# Mutating an antibody Fv against a chalcone isomerase family protein

Target, a Comamonadaceae chalcone isomerase family protein (possibly one domain of it): MAGEGVLRFLGFEIYRARLWVQPGFDADNYTAQPLALELTYQRNFTAEAIAKRSIEEMRRVGSFTPQQATGWQQALQAALPDVKPGDRLLGLYQPGAGAVFKMGGRVVGEVPDAEFSRLFFGIWLSPQTSEPGLRQALIAMTRPAGQP

Starting antibody Fv: VH: EVKLHQSGAELVNPGASVKISCKAPGYSFTKGSIEWVKQRPGHGLEWIGEIDPKNGKTNYNEKFKDKATFTADTSSNTAYMQLSSLTSDDSAVYYCAKGKFRYWGQGTTVTVSS VL: DIELTQSPSSMYASLGERVTITCKASQDIINLLNWFQQKPGKSPKTLIYHADILKDGVPSRFSGSGSGQDYSLIISSLEFEDMGIYYCLQTSLQPYTFGGGTKLELK

The predicted pose of the binder on its target:
């Protein structure tokens, strides 16, 4: 585990996030190595709401067409369950592959697009994230560039 | 189901080059990396490298970096591997794969004559 | 480079028998392990990806398990069409590497 943090909105905990990586993970080049991100939700959200918010946040990470946005939102909404407090959603990333989602040890969905996957995990791991404090908490145990 | 179609068998002279094609469905071609694999009888399987068709970025196994060159053509949904300076050691079956090896091409046999 | 050691290198088994094939990695590969089958003269056919996810269209008698460095492919009840060579493959760290294979033959 490389770190753990909490996303809050207006003082309320939304989810806890945990990041798992291999030794030697470079947070400044997160798309080059596999990783897993687990969200433990603290509130109810529909898959539709999660997908919409995710596409909005991906705009901070990189550029994509309106056609990609529509298709990715629909695919992500179809791949995710509705969540309630205590639900753990595990997202799996490997370079050059799409995103795979697990809950309770079972695959619940996937979005088979490598560009989507890079941008999606960038929501938490890109320097352009809307939550730089959460990013720092998630990568706290990784080695910064230039340290042995 | 992603179906990958590779070009046909090649019989070539030592020192020549050969270019193998791998065609993917248009809906999936740019959505992930294309992997290239070498298989020789008695030598197992070896990863040659990969190309991301969206941006053209390549990663080569160091063992093959002076042997193989990858390209991708999004207009035809076809990836290519060129093998250069062929020797008898290059005689093998070559596969393309997609979806991090969830889908495999049918293979292309390359035979380098003595 | 990550070495994958498959065991056994070959085996005989009877129809209906439970078969277990193992793959040991030289380091933690975080479940980024595929299993595929290859029949003579044919292309590989992936059975399991991500260590334990059954690929669509693969019979449910196939399953995968393991974590860290130790992984297994299980055939719960061997059928005639299951003969062939089985390989593991890791995608956690480039260069991606393959196990040496396990040849499964009918007793």
């Amino acid at each position: 585990m490389a770190g753990e943090g909490v996303l809050r909105f207006l003082g309320f905990e939304i989810y806890r996030a945990r990041l798992w990586v291999q030794p030697g993970f470079d947070a400044d080049n997160y798309t080059a190595q596999p990783l897993a991100l687990e969200l433990t939700y603290q509130r109810n959200f529909t898959a539709e709401a999660i997908a919409k918010r995710s596409i909005e946040e991906m705009r901070r990470v990189g550029s994509f067409t309106p056609q990609q946005a529509t298709g990715w939102q629909q695919a992500l909404q179809a791949a995710l369950p509705d969540v309630k407090p205590g639900d753990r959603l595990l997202g799996l990333y490997q370079p050059g592959a799409g995103a795979v989602f697990k809950m309770g040890g079972r695959v619940v969905g996937e979005v088979p697009d490598a560009e989507f996957s890079r941008l999606f995990f960038g929501i938490w791991l890109s320097p352009q994230t809307s939550e730089p404090g959460l990013r720092q908490a998630l990568i706290a145990m990784t080695r910064p560039a230039g340290q042995p | 189901e992603v179906k990958l179609h590779q070009s046909g068998a090649e019989l070539v002279n030592p020192g020549a080059s050969v270019k193998i094609s791998c065609k993917a469905p248009g809906y999936s071609f740019t959505k992930g990396s294309i992997e290239w694999v070498k298989q020789r009888p008695g030598h197992g399987l070896e990863w040659i490298g990969e190309i991301d068709p969206k941006n053209g970025k390549t990663n080569y196994n160091e063992k093959f970096k002076d042997k193989a060159t990858f390209t991708a053509d999004t207009s035809s949904n076809t990836a290519y591997m060129q093998l250069s300076s062929l020797t008898s050691d290059d005689s093998a079956v070559y596969y393309c794969a997609k979806g991090k090896f969830r889908y495999w091409g049918q293979g292309t046999t390359v035979t380098v004559s003595s | 480079d990550i070495e994958l050691t498959q065991s056994p290198s070959s085996m005989y088994a009877s129809l209906g028998e439970r078969v277990t094939i193992t793959c040991k990695a030289s380091q933690d590969i975080i479940n980024l392990l595929n299993w595929f089958q290859q029949k003579p003269g044919k292309s590989p056919k992936t059975l399991i990806y991500h260590a334990d996810i059954l690929k669509d269209g693969v019979p449910s008698r196939f399953s995968g398990s393991g974590s860290g460095q130790d992984y297994s492919l299980i055939i719960s009840s061997l059928e005639f069409e299951d003969m062939g060579i089985y390989y593991c493959l890791q995608t956690s760290l480039q260069p991606y590497t393959f196990g040496g294979g396990t040849k499964l033959e009918l007793k």

Antibody residues carry H: or L: for the heavy or light chain, and target residues have no prefix. Numbering runs sequentially along each chain. All structures and outcomes were computed rather than measured, with binding changes reflecting how a structure prediction model rated each variant's interface.

The site centered on the target's Q94–G98 loop, where H:S33, H:K100 and L:T91 made hydrogen bonds. The heavy chain also reached a charged patch: H:K31 lay against D113, while H:R102, H:K54 and H:D52 formed salt bridges with E110, E115 and R118, respectively. The light chain covered the loop residues Q22 and P34 and the strand residues L92, K102 and V107. Each trial was compared with its parent, the best design up to that point.

## Trial 1

H:S33→A/L:L32→P/L:Y49→F scored far below the parent. Beforehand, H:S33 had shared a backbone hydrogen bond with G96, L:L32 had rested against P34 and Q94, and L:Y49 had grazed E110. The variant could not be placed reliably on the target. Proline restricts the backbone and may have distorted CDR-L1, but the three effects could not be separated.

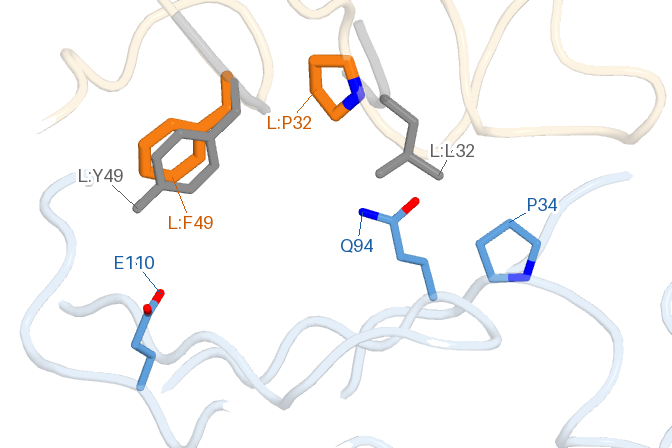
L:L32→P and L:Y49→F overlaid on the parent's pose near P34, Q94 and E110, with old side chains gray, new ones orange and target residues blue. Dashes in these pictures mark polar contacts in a single prediction; the text goes by what most predictions agree on, which may be fewer bonds.

## Trial 2

With H:D52→T/H:R102→G/L:I30→L, computed binding went down sharply. The heavy-chain mutations removed the charges that had paired with R118 and E110, while the third reshaped a side chain lying against Q22 and P34. Lost salt bridges were a plausible cause, though there was no dependable pose in which to check.

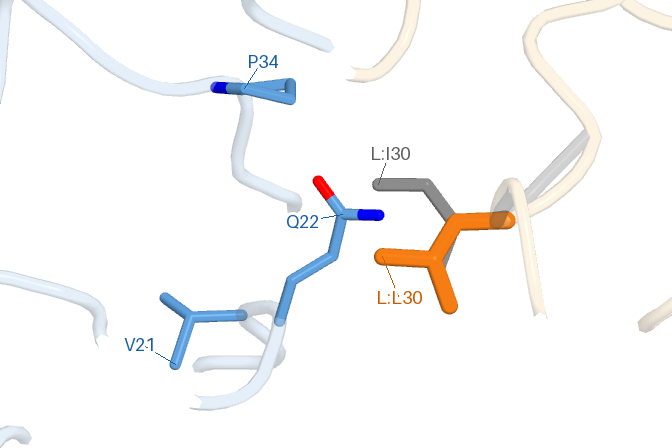
L:I30→L superimposed on the parent's pose beside V21, Q22 and P34.

## Trial 3

L:Y49→E was predicted to impair binding severely. This framework tyrosine had only brushed E110, and the variant's placement was uncertain. Glutamate probably brought one negative charge too close to another, which suggests that even a marginal contact can limit what a position accepts.

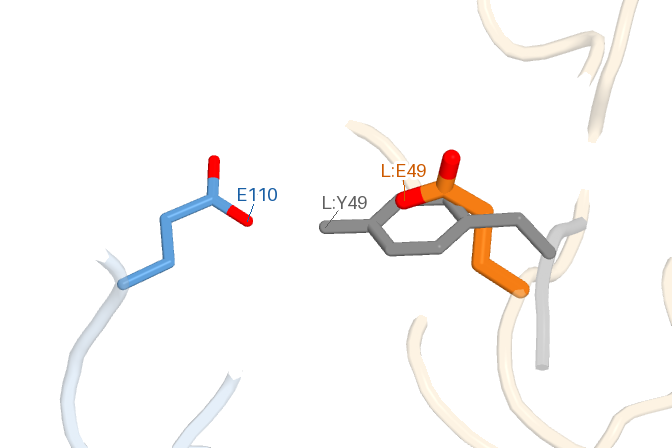
L:Y49→E and the target's E110.

## Trial 4

The L:I30→S variant was expected to be a much weaker binder, so the starting design remained the parent. In CDR-L1, isoleucine had nestled against Q22 and P34. No trustworthy pose emerged with serine, but such a small, polar side chain would presumably cover the nonpolar proline ring poorly.

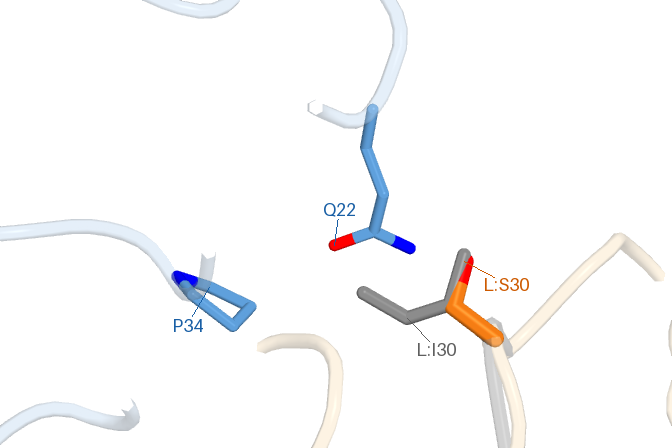
L:I30→S laid over the parent's pose, with Q22 and P34.

## Trial 5

L:L93→R was predicted to improve binding and was carried forward. The CDR-L3 leucine had made no consistent contact with the target, whereas arginine hydrogen-bonded to the backbone of P23. Its length and hydrogen-bond donors likely let it use a carbonyl oxygen that leucine could not.

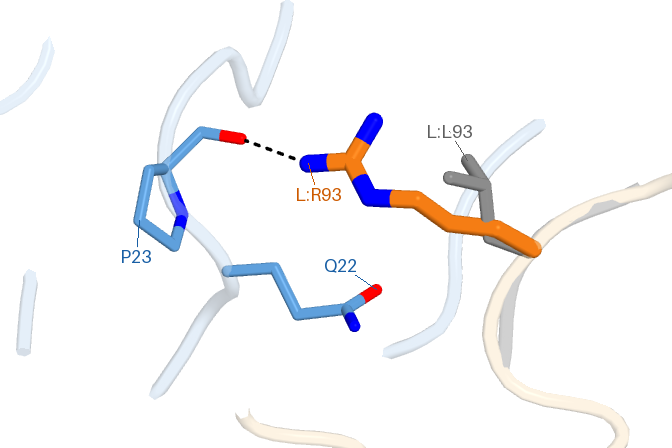
L:L93→R beside Q22 and P23.

## Trial 6

Computed binding went up greatly with L:L32→V, and this variant became the parent. Valine touched P34 and Q94, just as leucine had. The differences appeared elsewhere: L:I30 reached V21, H:K31 gained a salt bridge with D113, and H:D52 lost its bridge with R118. The shorter CDR-L1 side chain may have let the whole Fv settle differently, since its own contacts did not explain the gain.

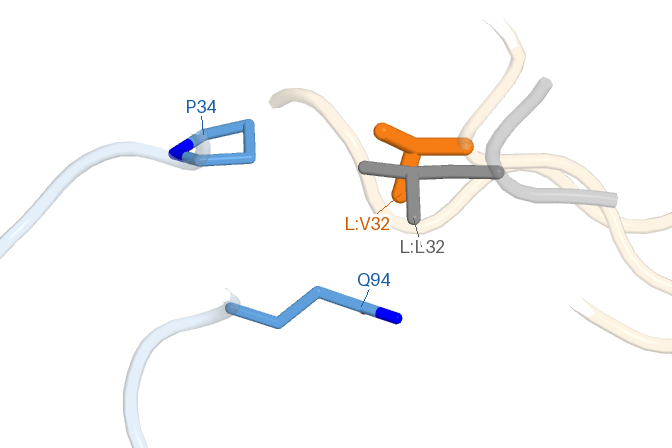
L:L32→V with P34 and Q94.

## Trial 7

H:K31→N/L:I29→Q/L:H50→L was predicted to be very harmful. In CDR-H1, asparagine replaced the D113 salt bridge with a hydrogen bond and also bonded to the backbone of A114 and E115. L:Q29 skimmed Q22 as isoleucine had, and L:L50 added V100 to the existing contact with L92.

Elsewhere, L:I30 gained contacts, but the hydrogen bonds from H:S33 to G96 and from L:S92 to Q22 disappeared, and H:K54 came near the like-charged R118. These costs apparently outweighed the new contacts, though no single mutation could be blamed.

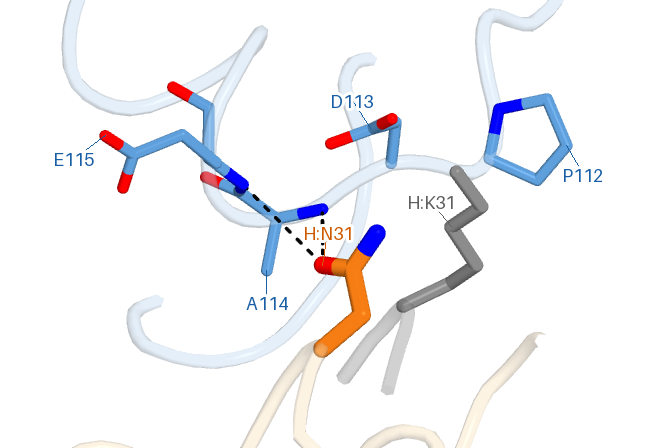
H:K31→N among P112, D113, A114 and E115.

## Trial 8

H:G32→L/H:S33→W/L:T91→S scored above the parent, and all three mutations were kept. Where glycine had scarcely met the target, H:L32 leaned on A97. H:W33 preserved the backbone hydrogen bond with G96 and added packing against P95 and G96. In CDR-L3, L:S91 retained the hydrogen bond to Q94 and also bonded to it through its backbone.

In addition, H:K100 shifted its packing from G96 to A97, L:Y49 hydrogen-bonded to E110, and H:K31 lost its salt bridge. Fuller coverage of the central loop probably helped, but the credit belonged to the group.

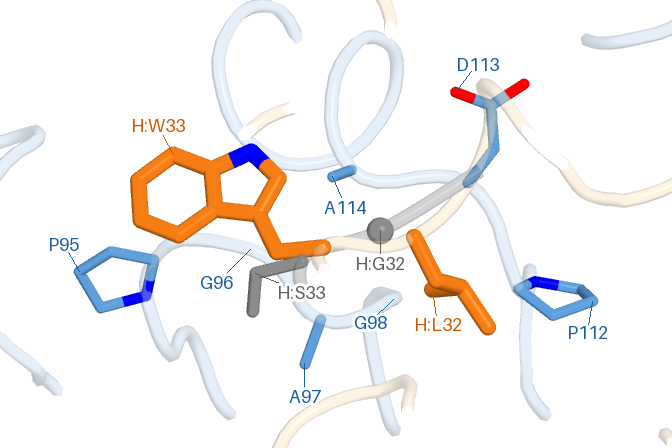
H:G32→L and H:S33→W with the P95–G98 and P112–A114 segments.

## Trial 9

H:L32→I left computed binding about the same, and leucine stayed. Isoleucine extended the contact from A97 to P112 and D113. Meanwhile, H:K100 left A97, L:Y49 lost its bond to E110, and L:S91 lost its backbone bond to Q94. The gains and losses may have canceled.

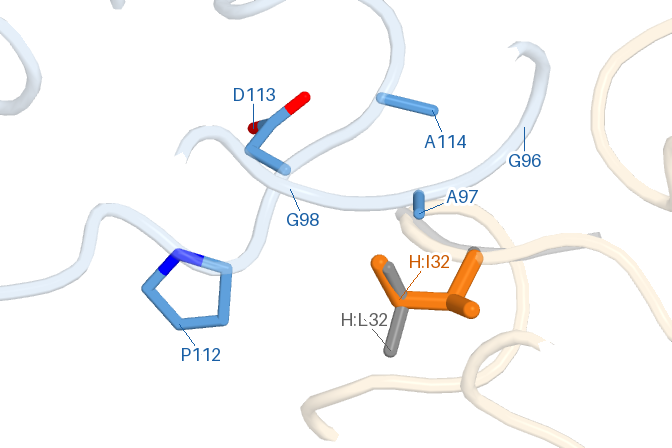
H:L32→I with G96–G98 and P112–A114.

## Trial 10

H:K54→R/L:V32→I/L:H50→R was expected to give a weaker binder. In CDR-H2, H:R54 kept the E115 salt bridge and added packing there, but sat close to the positive R118. L:I32 held P34 while losing Q94, and L:R50 lay against L92 as histidine had. L:I30 also lost V21. Extra bulk at L:V32 might have undone the fit reached in trial 6, although either arginine could have contributed.

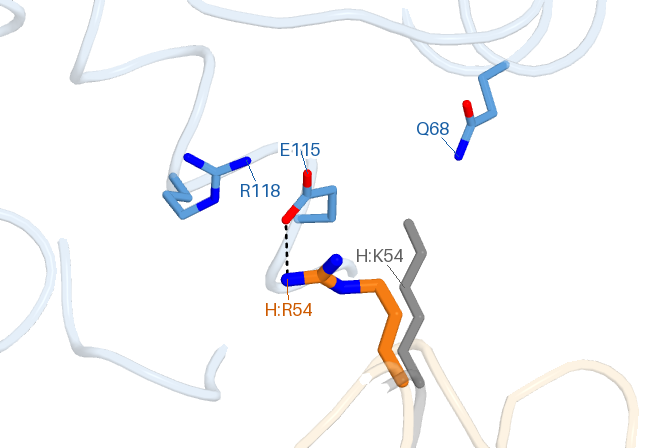
H:K54→R near Q68, E115 and R118.

## Trial 11

H:W33→Y was predicted to be harmless but no improvement, so tryptophan remained. Tyrosine gave up P95 while keeping both the packing and the backbone hydrogen bond at G96. Reaching P95 from this position therefore seemed dispensable.

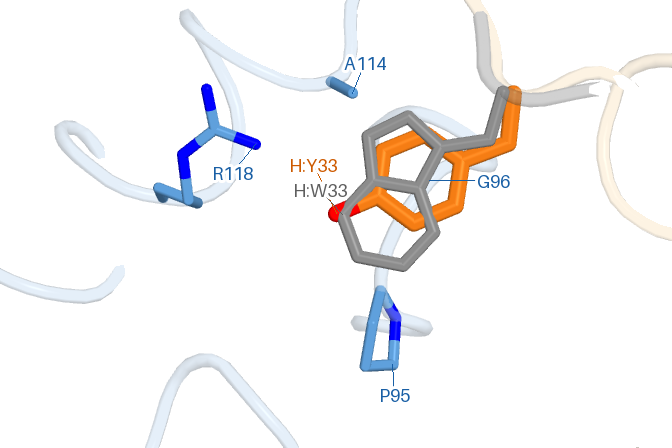
H:W33→Y with P95, G96, A114 and R118.

## Trial 12

L:I30→L scored about level with the parent and was not adopted. Leucine kept V21 and P34 and exchanged Q22 for W20 and L35. Set beside the serine result, this suggested that nonpolar bulk mattered more than exact branching. It also pointed toward the heavy-chain mutations as the trouble in trial 2, although that parent was different.

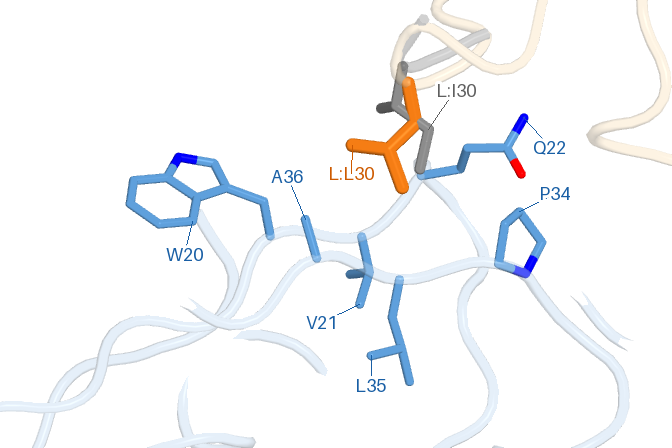
L:I30→L with W20–Q22 and P34–A36.

## Trial 13

Computed binding hardly moved with H:K100→R/L:Y49→F/L:I53→V, and the parent stood. In CDR-H3, arginine kept the hydrogen bond to the P95 backbone but no longer pressed against Q94 and A97. Phenylalanine, lacking a hydroxyl, lost the bond to E110, and L:V53 still met V107. The tyrosine's hydrogen bond thus appeared optional, consistent with charge repulsion having been the problem in trial 3.

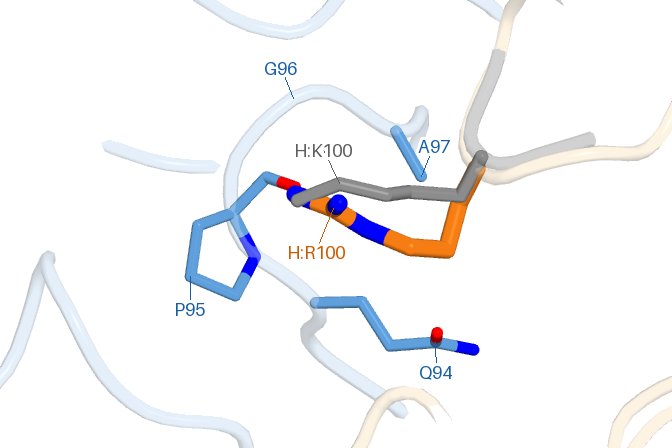
H:K100→R alongside Q94, P95, G96 and A97.

## Trial 14

H:K54→R/L:S91→N/L:S92→G was predicted to be roughly neutral and was not carried forward. Arginine again paired with E115 while approaching R118. L:N91 still hydrogen-bonded to Q94, though not through its backbone, and L:G92 lost serine's bond to Q22. Because H:K54→R was tolerated in this combination, the light-chain mutations became the likelier cause of the decline in trial 10.

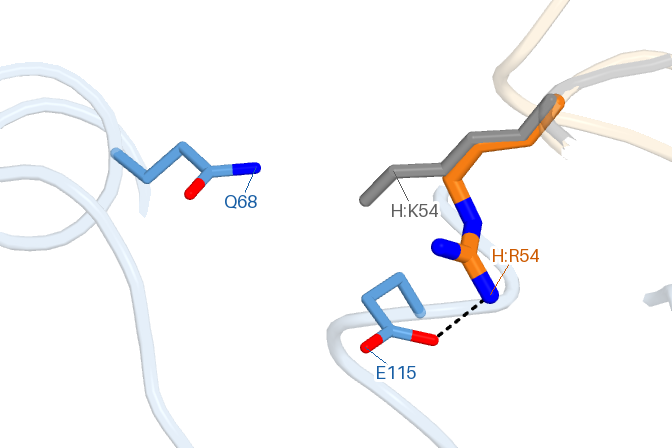
H:K54→R with Q68 and E115.

## Trial 15

The H:G99→E variant was expected to bind about as well as the parent, which was retained. The CDR-H3 glycine had lightly touched G96 and A97. Glutamate sat near the like-charged E110, while H:K100 lost A97 and L:S91 lost its backbone bond to Q94. These unfavorable-looking changes did not explain the neutral result.

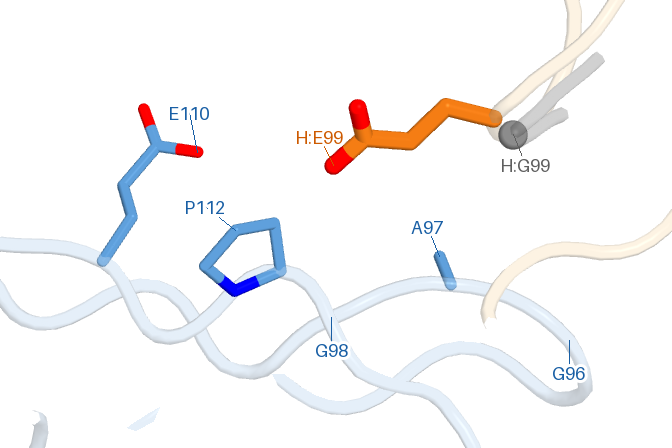
H:G99→E near G96–G98, E110 and P112.

## The final design

The best design was the one from trial 8: VH: EVKLHQSGAELVNPGASVKISCKAPGYSFTKLWIEWVKQRPGHGLEWIGEIDPKNGKTNYNEKFKDKATFTADTSSNTAYMQLSSLTSDDSAVYYCAKGKFRYWGQGTTVTVSS VL: DIELTQSPSSMYASLGERVTITCKASQDIINVLNWFQQKPGKSPKTLIYHADILKDGVPSRFSGSGSGQDYSLIISSLEFEDMGIYYCLQSSRQPYTFGGGTKLELK

It carried H:G32→L/H:S33→W/L:L32→V/L:T91→S/L:L93→R, scored far above the starting design, and had a confidently predicted interface.

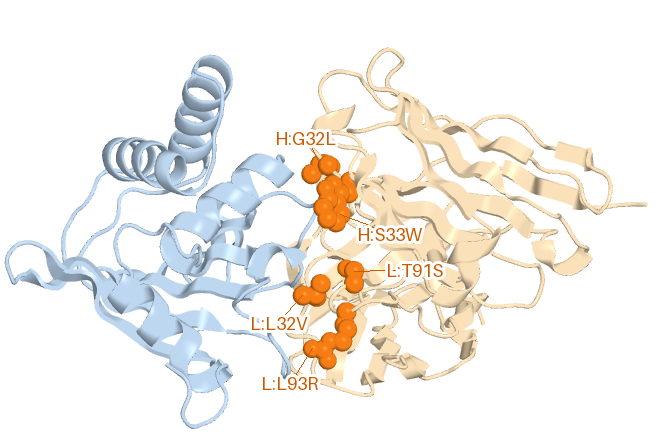
The whole final complex, with the target pale blue, the antibody pale orange, and side chains that differ from the start as orange spheres.

## What this target wants from a binder

The predictions favored close coverage of the Q94–G98 loop, combining packing with hydrogen bonds. H:L32, H:W33 and L:S91 helped as a set, alongside H:K100. Isoleucine served as well at H:L32, and tyrosine at H:W33.

Around the V21–P23 loop and P34, they favored a sizable nonpolar side chain at L:I30, a compact one at L:V32, and a long hydrogen-bond donor at L:R93. The rest of the modelled interface paired the positive H:K54 and H:R102 with E115 and E110, and the negative L:D52 with K102, while L:H50 and L:I53 covered the nonpolar L92 and V107.

The clearest things to avoid were serine at L:I30 and glutamate at L:Y49, although glutamate at H:G99, also near E110, was tolerated. Proline or isoleucine in place of L:V32, replacement of L:H50, and removal of the charges at H:K31, H:D52 or H:R102 appeared only within combinations predicted to be harmful, so each remained suspect without having been tested alone.